# Side-chain changes in a minibinder against a YbaK domain protein

The target is a bacterial YbaK/aminoacyl-tRNA synthetase-associated domain-containing protein, and the binder has 71 residues. Binding has not been measured, so every structure and effect described here is a computed prediction.

Target sequence: MAKLGFDPSIMLKTLVVELAPSGKLAVAVVPVSYQLDFKAFASAVGAKKVTMAAPETAERATGYIVGGISPSGQKKRLPICIDESVLEQPRVLVSGERRGLSVELSPSDLVTVTGAVTAKIAC

Starting design: GMDITISFDDEGEDFSNEFLGLLIIMRPALKKMEEELEEDEDASGEDYKKFKRMSKEFKEMWKEFKKYLNQ

Computed backbone of the complex, before any changes:
């Protein structure tokens, strides 16, 4: 299938969250038809609490996009967790909600490039 | 390797949490592709062309995202 947009379970969204108490950002990858289970995500990444990242944190996120390392001198990998159901698909489509922007790849490639853990984090 | 396809046919759209999340995962994906191309002595011209196209698209998306943040 060229587009792979026929089944909502193959369409994924990427949610930027904030971890407490560290204040660091993380990313959850879940099917678009599901919601993020914040308690499950917190457990999966070893955080006490997880909330959606506030809009004002976007500037802070740019460091992860450009070079992945904060100027504060601490090299820190941004935690990423992919819902385990994603692995059931041969290929998936990751959408940024923005029309015309999407990334299509296998779930195994997604795990490899992100270094993500997998867990049951969608509900 | 990896078979990743990035599609981008509209610019200047509104910021969203999910778009930010997508950019965050694209950066390491491109870095990994670059590393694999550098290590693969059998990499073809098509592999390099695909990487260059994706890198160009990422740079344009990053540029537009920065404009959006600074409005």
């Amino acid at each position: 299938m060229a587009k792979l947009g026929f089944d909502p379970s193959i369409m994924l969204k990427t949610l930027v969250v904030e971890l407490a108490p560290s204040g660091k950002l993380a990313v959850a990858v879940v099917p678009v038809s599901y919601q993020l289970d914040f308690k499950a995500f917190a457990s999966a990444v070893g955080a006490k609490k997880v909330t959606m990242a506030a809009p004002e944190t976007a500037e802070r996120a740019t460091g992860y996009i450009v070079g992945g390392i904060s100027p504060s001198g601490q090299k820190k990998r941004l935690p990423i967790c992919i819902d385990e159901s994603v692995l059931e698909q041969p290929r998936v489509l990751v959408s940024g909600e923005r029309r015309g922007l999407s990334v299509e790849l296998s779930p195994s490639d997604l795990v490899t490039v992100t270094g993500a853990v997998t867990a049951k984090i969608a509900c | 390797g990896m078979d990743i396809t990035i599609s981008f046919d509209d610019e200047g759209e509104d910021f969203s949490n999910e778009f930010l999340g997508l950019l965050i995962i694209m950066r390491p994906a491109l870095k990994k592709m670059e590393e694999e191309l550098e290590e693969d002595e059998d990499a073809s011209g098509e592999d390099y062309k695909k990487f260059k196209r994706m890198s160009k698209e990422f740079k344009e998306m990053w540029k537009e995202f920065k404009k959006y943040l600074n409005q």

The binder has a short strand and two helices. Its strand pairs with the target's through backbone hydrogen bonds, Thr5 to target Glu104 and Ser7 to target Ser102. Helix 1 lies across a largely hydrophobic surface that includes target Val16, Ile65, Leu101 and Val103. From helix 2, Phe58 and Trp62 also reach target Ile65.

Each mutant is built on and compared with the working design, the best so far, which at first is the starting design. All changes are in the binder.

## Mutant 1: M2L, I6V, L23K, M61V

Met2 rests on target Asp109, Thr112 and Val113, while Ile6, Leu23 and Met61 touch target Val103, Ile65 and Leu101, respectively. Together the changes are predicted to destabilize the complex greatly, and they are dropped. No reliable binding mode emerges. Putting lysine against Ile65 may be costly, but its effect cannot be separated from the others.

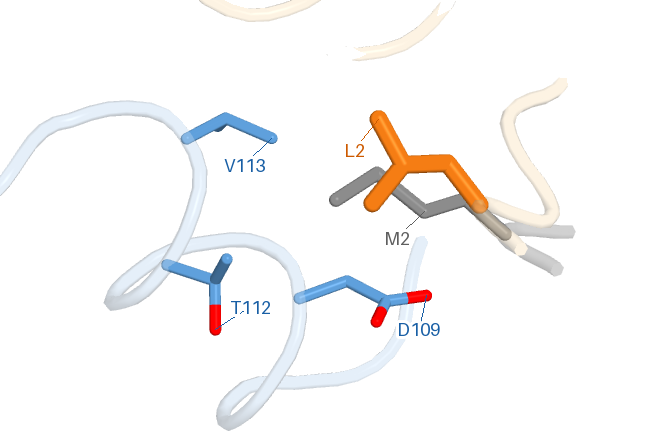
M2L beside target Asp109, Thr112 and Val113, with the old side chain gray, the new one orange and target residues blue. In every panel, a dashed line is a polar contact in that particular model; the text counts only contacts that most of the models share.

## Mutant 2: D9S, G21Y

Loop residue Asp9 lies against target Gly100, sharing a backbone hydrogen bond, and Gly21 in helix 1 grazes target Thr14 and Val16. A large destabilization is predicted, and the pair is discarded. The binder's placement becomes uncertain. A tyrosine ring may not fit where glycine sat, though D9S could also contribute.

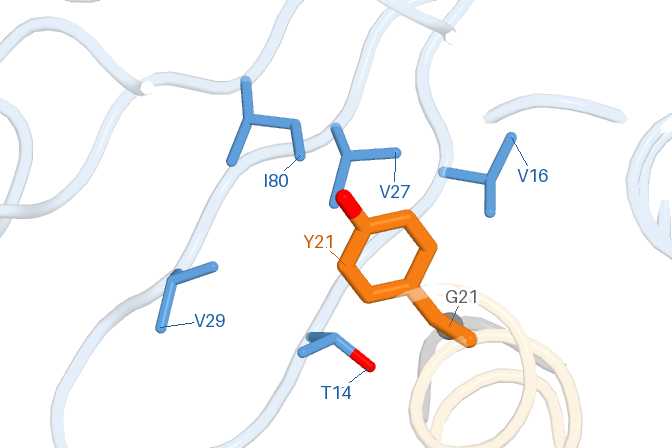
G21Y among target Thr14, Val16, Val27, Val29 and Ile80.

## Mutant 3: M2L, D3G, E13P, F19L

Met2 sits on the target helix around Val113. Asp3 and Glu13 form salt bridges with target Arg91 and Arg98, respectively, and Phe19 touches target Leu101. This set is predicted to destabilize the complex and is not kept. Its contacts cannot be assigned with confidence. Removing both acids while shrinking Phe19 may cost too much at once.

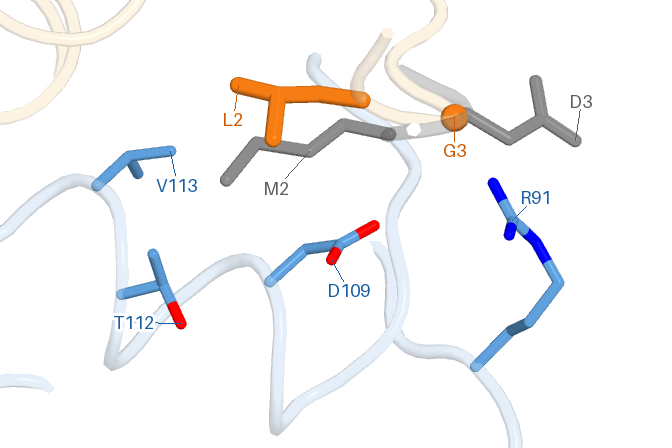
D3G and M2L near target Arg91, Asp109, Thr112 and Val113.

## Mutant 4: D9N, F19Y

Asp9 bonds to the backbone of target Gly100, and Phe19 leans on target Leu101. Predicted stability is essentially unchanged, so the working design stays. Asn9 still touches Gly100 without the hydrogen bond, Tyr19 shifts to target Arg98, and binder Glu13 loses its salt bridge. These loops appear to tolerate some rearrangement.

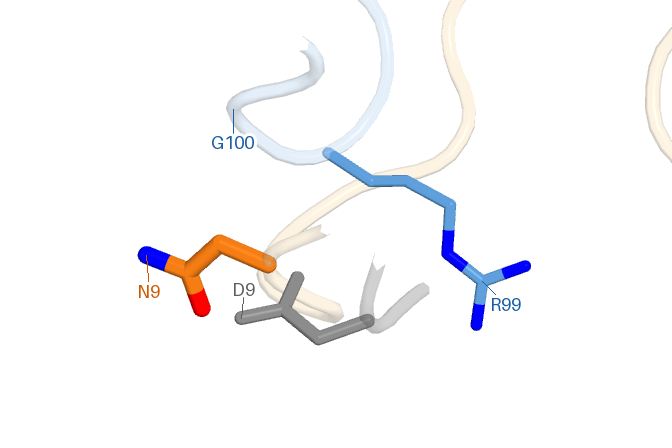
D9N next to target Arg99 and Gly100.

## Mutant 5: K31E

Lys31, in helix 1, has no lasting contact with the target. Reversing its charge is predicted to leave stability about the same, and the change is not adopted. Glu31 finds no partner either, which probably explains the indifference, although binder Leu69 now touches target Glu59.

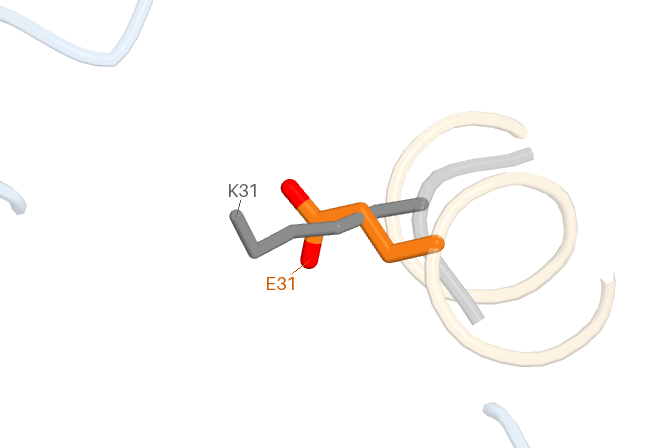
K31E, with no target residue near enough to draw.

## Mutant 6: I4Y, F19N

Ile4, just before the strand, contacts target Leu105, and Phe19 contacts target Leu101. The prediction is a less stable complex, so both are retained as they were. Tyr4 only brushes target Glu104 and Val113, while Asn19 hydrogen-bonds to the backbone of target Glu97 and Arg98. Binder Leu22 loses target Val103, and the Glu13 salt bridge goes. The new polar bonds seemingly do not repay the lost hydrophobic packing.

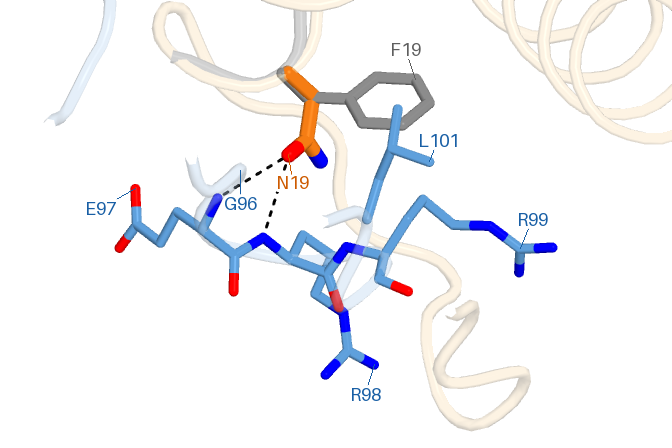
F19N beside target Gly96, Glu97, Arg98, Arg99 and Leu101.

## Mutant 7: E18H

Glu18, early in helix 1, lies against target Lys13, Leu15 and the like-charged Glu97, and its backbone bonds to target Thr14. Histidine is predicted to make no real difference and is not carried forward. It keeps those contacts, removes the repulsion and adds a bond to the Thr14 backbone. Binder Glu13 and Ser16 lose their bonds to target Arg98 and Glu97, perhaps cancelling the gain.

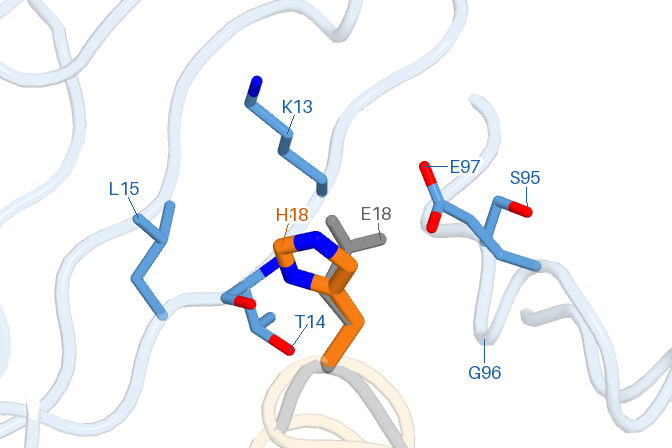
E18H with target Lys13, Thr14, Leu15 and Glu97.

## Mutant 8: M2T, S16Y

Met2 covers target Asp109, Thr112 and Val113, and loop residue Ser16 hydrogen-bonds to target Glu97. The pair is predicted to destabilize the complex and is set aside. No dependable arrangement results. Threonine offers less hydrophobic surface and tyrosine needs more room, so either could be responsible.

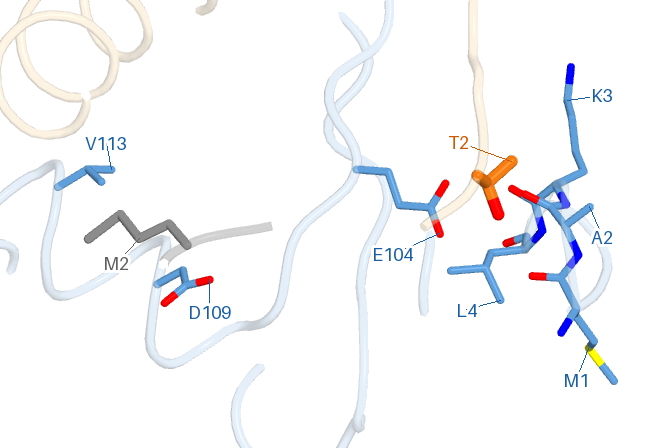
M2T, overlaid on the working design's pose, near target Met1, Glu104, Asp109 and Val113.

## Mutant 9: L22R

Leu22, in helix 1, nestles against target Val94, Ser95, Leu101 and Val103, with a backbone bond to target Thr14. Arginine is predicted to stabilize the complex and enters the working design.

Arg22 keeps all of these except Val103 and adds a hydrogen bond to the Leu101 backbone. Its aliphatic stem probably stands in for leucine while its tip donates to a carbonyl. Nearby, binder Glu18 no longer crowds target Glu97, and the Glu13 salt bridge and Ser16 hydrogen bond disappear.

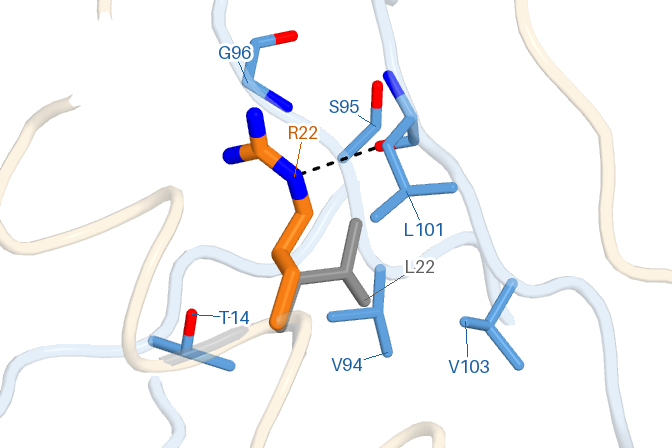
L22R among target Thr14, Val94, Ser95, Leu101 and Val103.

## Mutant 10: G21A

Gly21 makes only glancing contact with target Thr14 and Val16. Adding a single methyl group is predicted to destabilize the complex severely, so glycine stays. The binder has no convincing placement. Helix 1 probably passes too close to the target here for any side chain, which would also fit mutant 2.

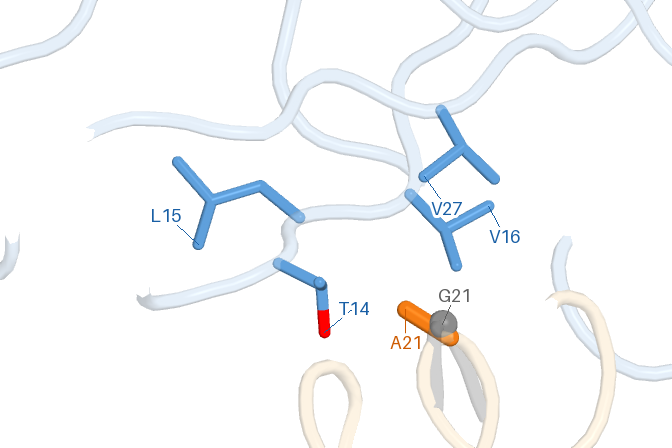
G21A facing target Thr14, Leu15, Val16 and Val27.

## Mutant 11: S7T

Ser7 pairs with target Ser102 across the strands. With threonine, predicted stability barely moves, and the working design is unchanged. The same pairing persists, as expected for a bond made by the backbone.

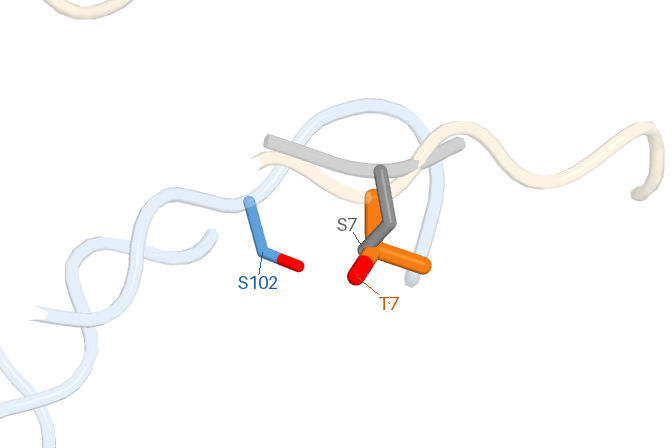
S7T opposite target Ser102.

## Mutant 12: E13N, E18L, R22E, I25N

Glu13 and Arg22 now both bond to the backbone of target Leu101. Glu18 touches target Lys13 and Leu15, and Ile25 touches target Ile80 and Thr114. A much less stable complex is predicted, and all four changes are rejected. The contacts are unresolved. Glutamate cannot donate a hydrogen bond as Arg22 does, and asparagine is a poor partner for Ile80, but neither is tested alone.

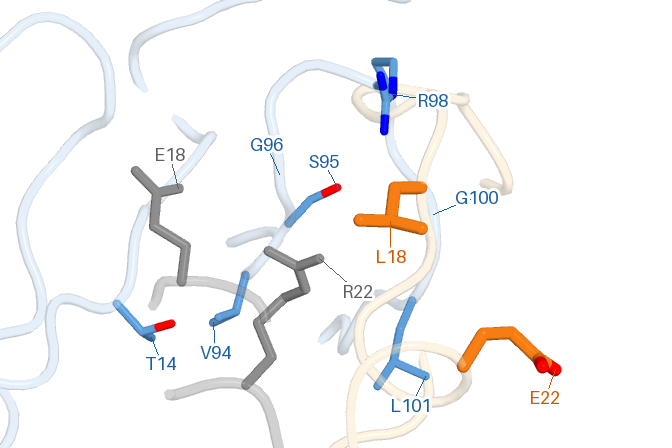
E18L and R22E, overlaid on the working design's pose, near target Thr14, Val94, Ser95, Arg98 and Leu101.

## Mutant 13: D9L, L23F

Asp9 shares a backbone bond with target Gly100, while Leu23 spans target Ile65 and Leu101. These changes are predicted to destabilize the complex and go no further. Leu9 keeps the bond and lies against target Arg99 and Gly100. Phe23 retains only Ile65, binder Ile25 loses target Ile80, and binder Pro28 and Leu69 gain contacts. The ring may shift helix 1, although Leu9 cannot be cleared.

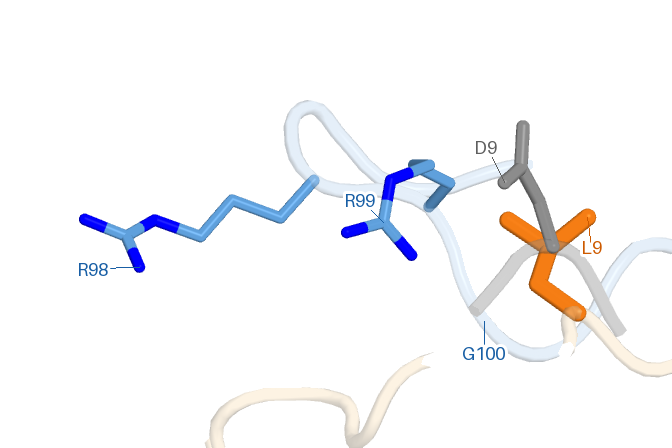
D9L alongside target Arg98, Arg99 and Gly100.

## Mutant 14: D14V, S55F

Loop residue Asp14 forms a salt bridge with target Arg98, whereas Ser55 in helix 2 makes no consistent contact. The pair is predicted to stabilize the complex, and both join the working design. Val14 rests against Arg98, and Phe55 remains off the interface. These contacts do not explain the gain or show which change supplies it.

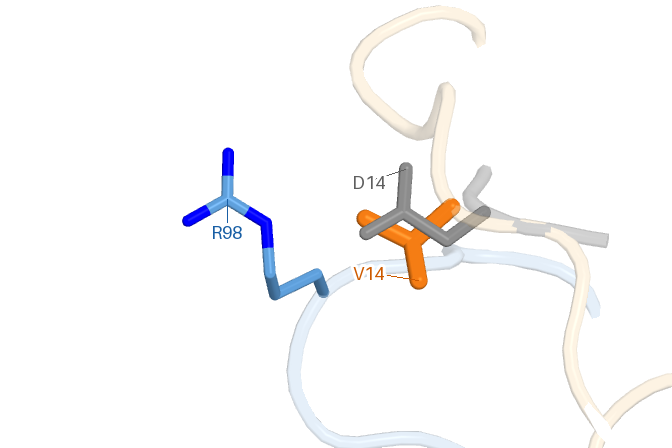
D14V beside target Arg98.

## Mutant 15: D9P

In the current working design, Asp9 touches target Gly100 without a backbone hydrogen bond. Stabilization of the complex is predicted for proline, which is carried forward. Pro9 contacts both Gly100 and target Leu101, while binder Leu23 regains target Ile65 and binder Asn17 loses target Met52. The ring may stiffen the loop in a fitting shape, something serine, asparagine and leucine would not do.

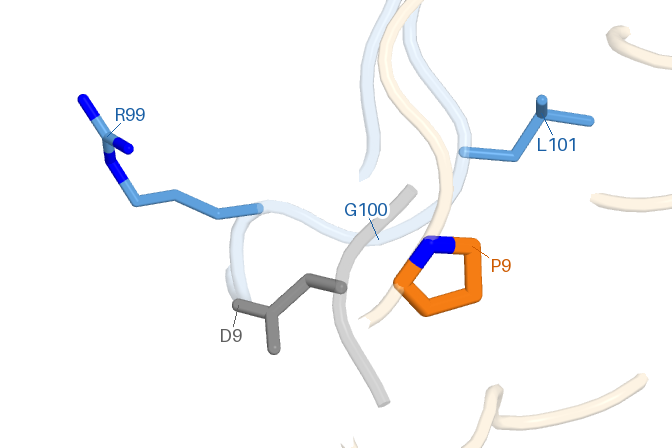
D9P against target Arg99, Gly100 and Leu101.

## Mutant 16: S7T, E13P, K31E, K32A

Ser7 pairs with target Ser102, and Glu13 bonds to the backbone of target Leu101. Lys31 has no regular partner, and Lys32 lies on target Val113. Together the changes are predicted to stabilize the complex, and all are kept.

Thr7 and Ala32 preserve the old contacts, Pro13 makes none, and Glu31 forms salt bridges with target Lys75 and Arg77. Binder Arg22 adds a bond to the backbone of target Ser95. The salt bridges plausibly help, but K31E alone was neutral on an earlier design, as was S7T, so the benefit may depend on the combination.

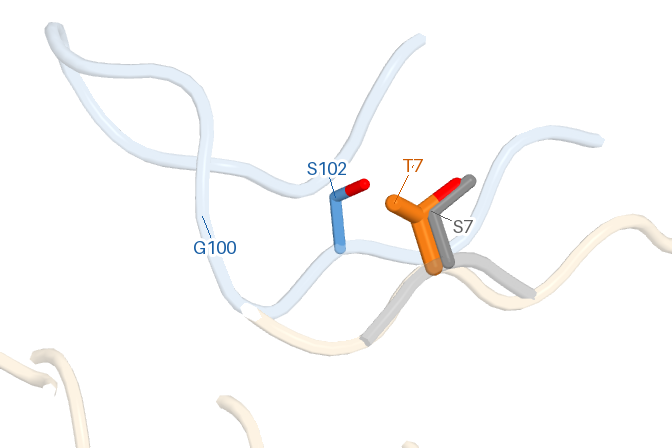
S7T near target Gly100 and Ser102.

## What the target asks of a binder

Mutant 16 is the best design overall, carrying S7T, D9P, E13P, D14V, L22R, K31E, K32A and S55F. Its complex is predicted to be far more stable than the starting one, with a confidently modelled interface.

Final design: GMDITITFPDEGPVFSNEFLGRLIIMRPALEAMEEELEEDEDASGEDYKKFKRMFKEFKEMWKEFKKYLNQ

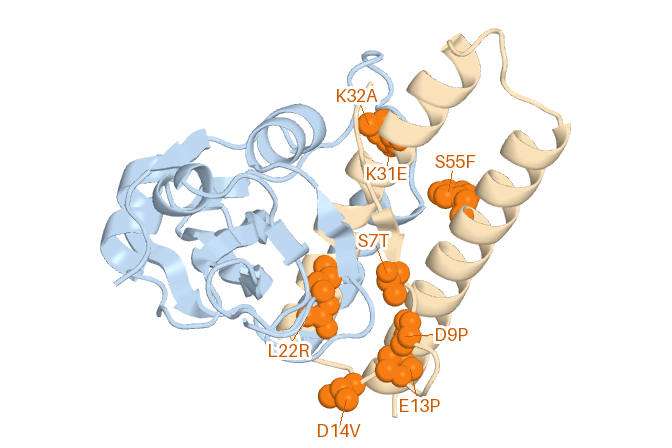
The final complex, with the target pale blue, the binder pale orange and side chains that differ from the start as orange spheres.

The predictions favor a strand paired with target Ser102 and Glu104, with serine or threonine at binder position 7 and proline at 9. In helix 1 they favor glycine at 21, facing target Thr14 and Val16, and arginine at 22, combining packing with hydrogen bonds to the target backbone. Acids at 31 and 35 complement target Lys75, and Asp3 pairs with target Arg91, though their individual worth is unproven.

Hydrophobic side chains carry much of the remaining modelled interface: Met2 and Ile4 near target Val113 and Leu105, Phe19 and Leu23 on target Leu101, Ile25 on target Ile80, and Ile24, Phe58 and Trp62 on target Ile65. A salt bridge to target Arg98 appears dispensable.

The clearest thing to avoid is a side chain at 21. Grouped changes also argue, less firmly, against an acid at 22, lysine or phenylalanine at 23, asparagine at 19 or 25, and replacing Met2 or Ile4.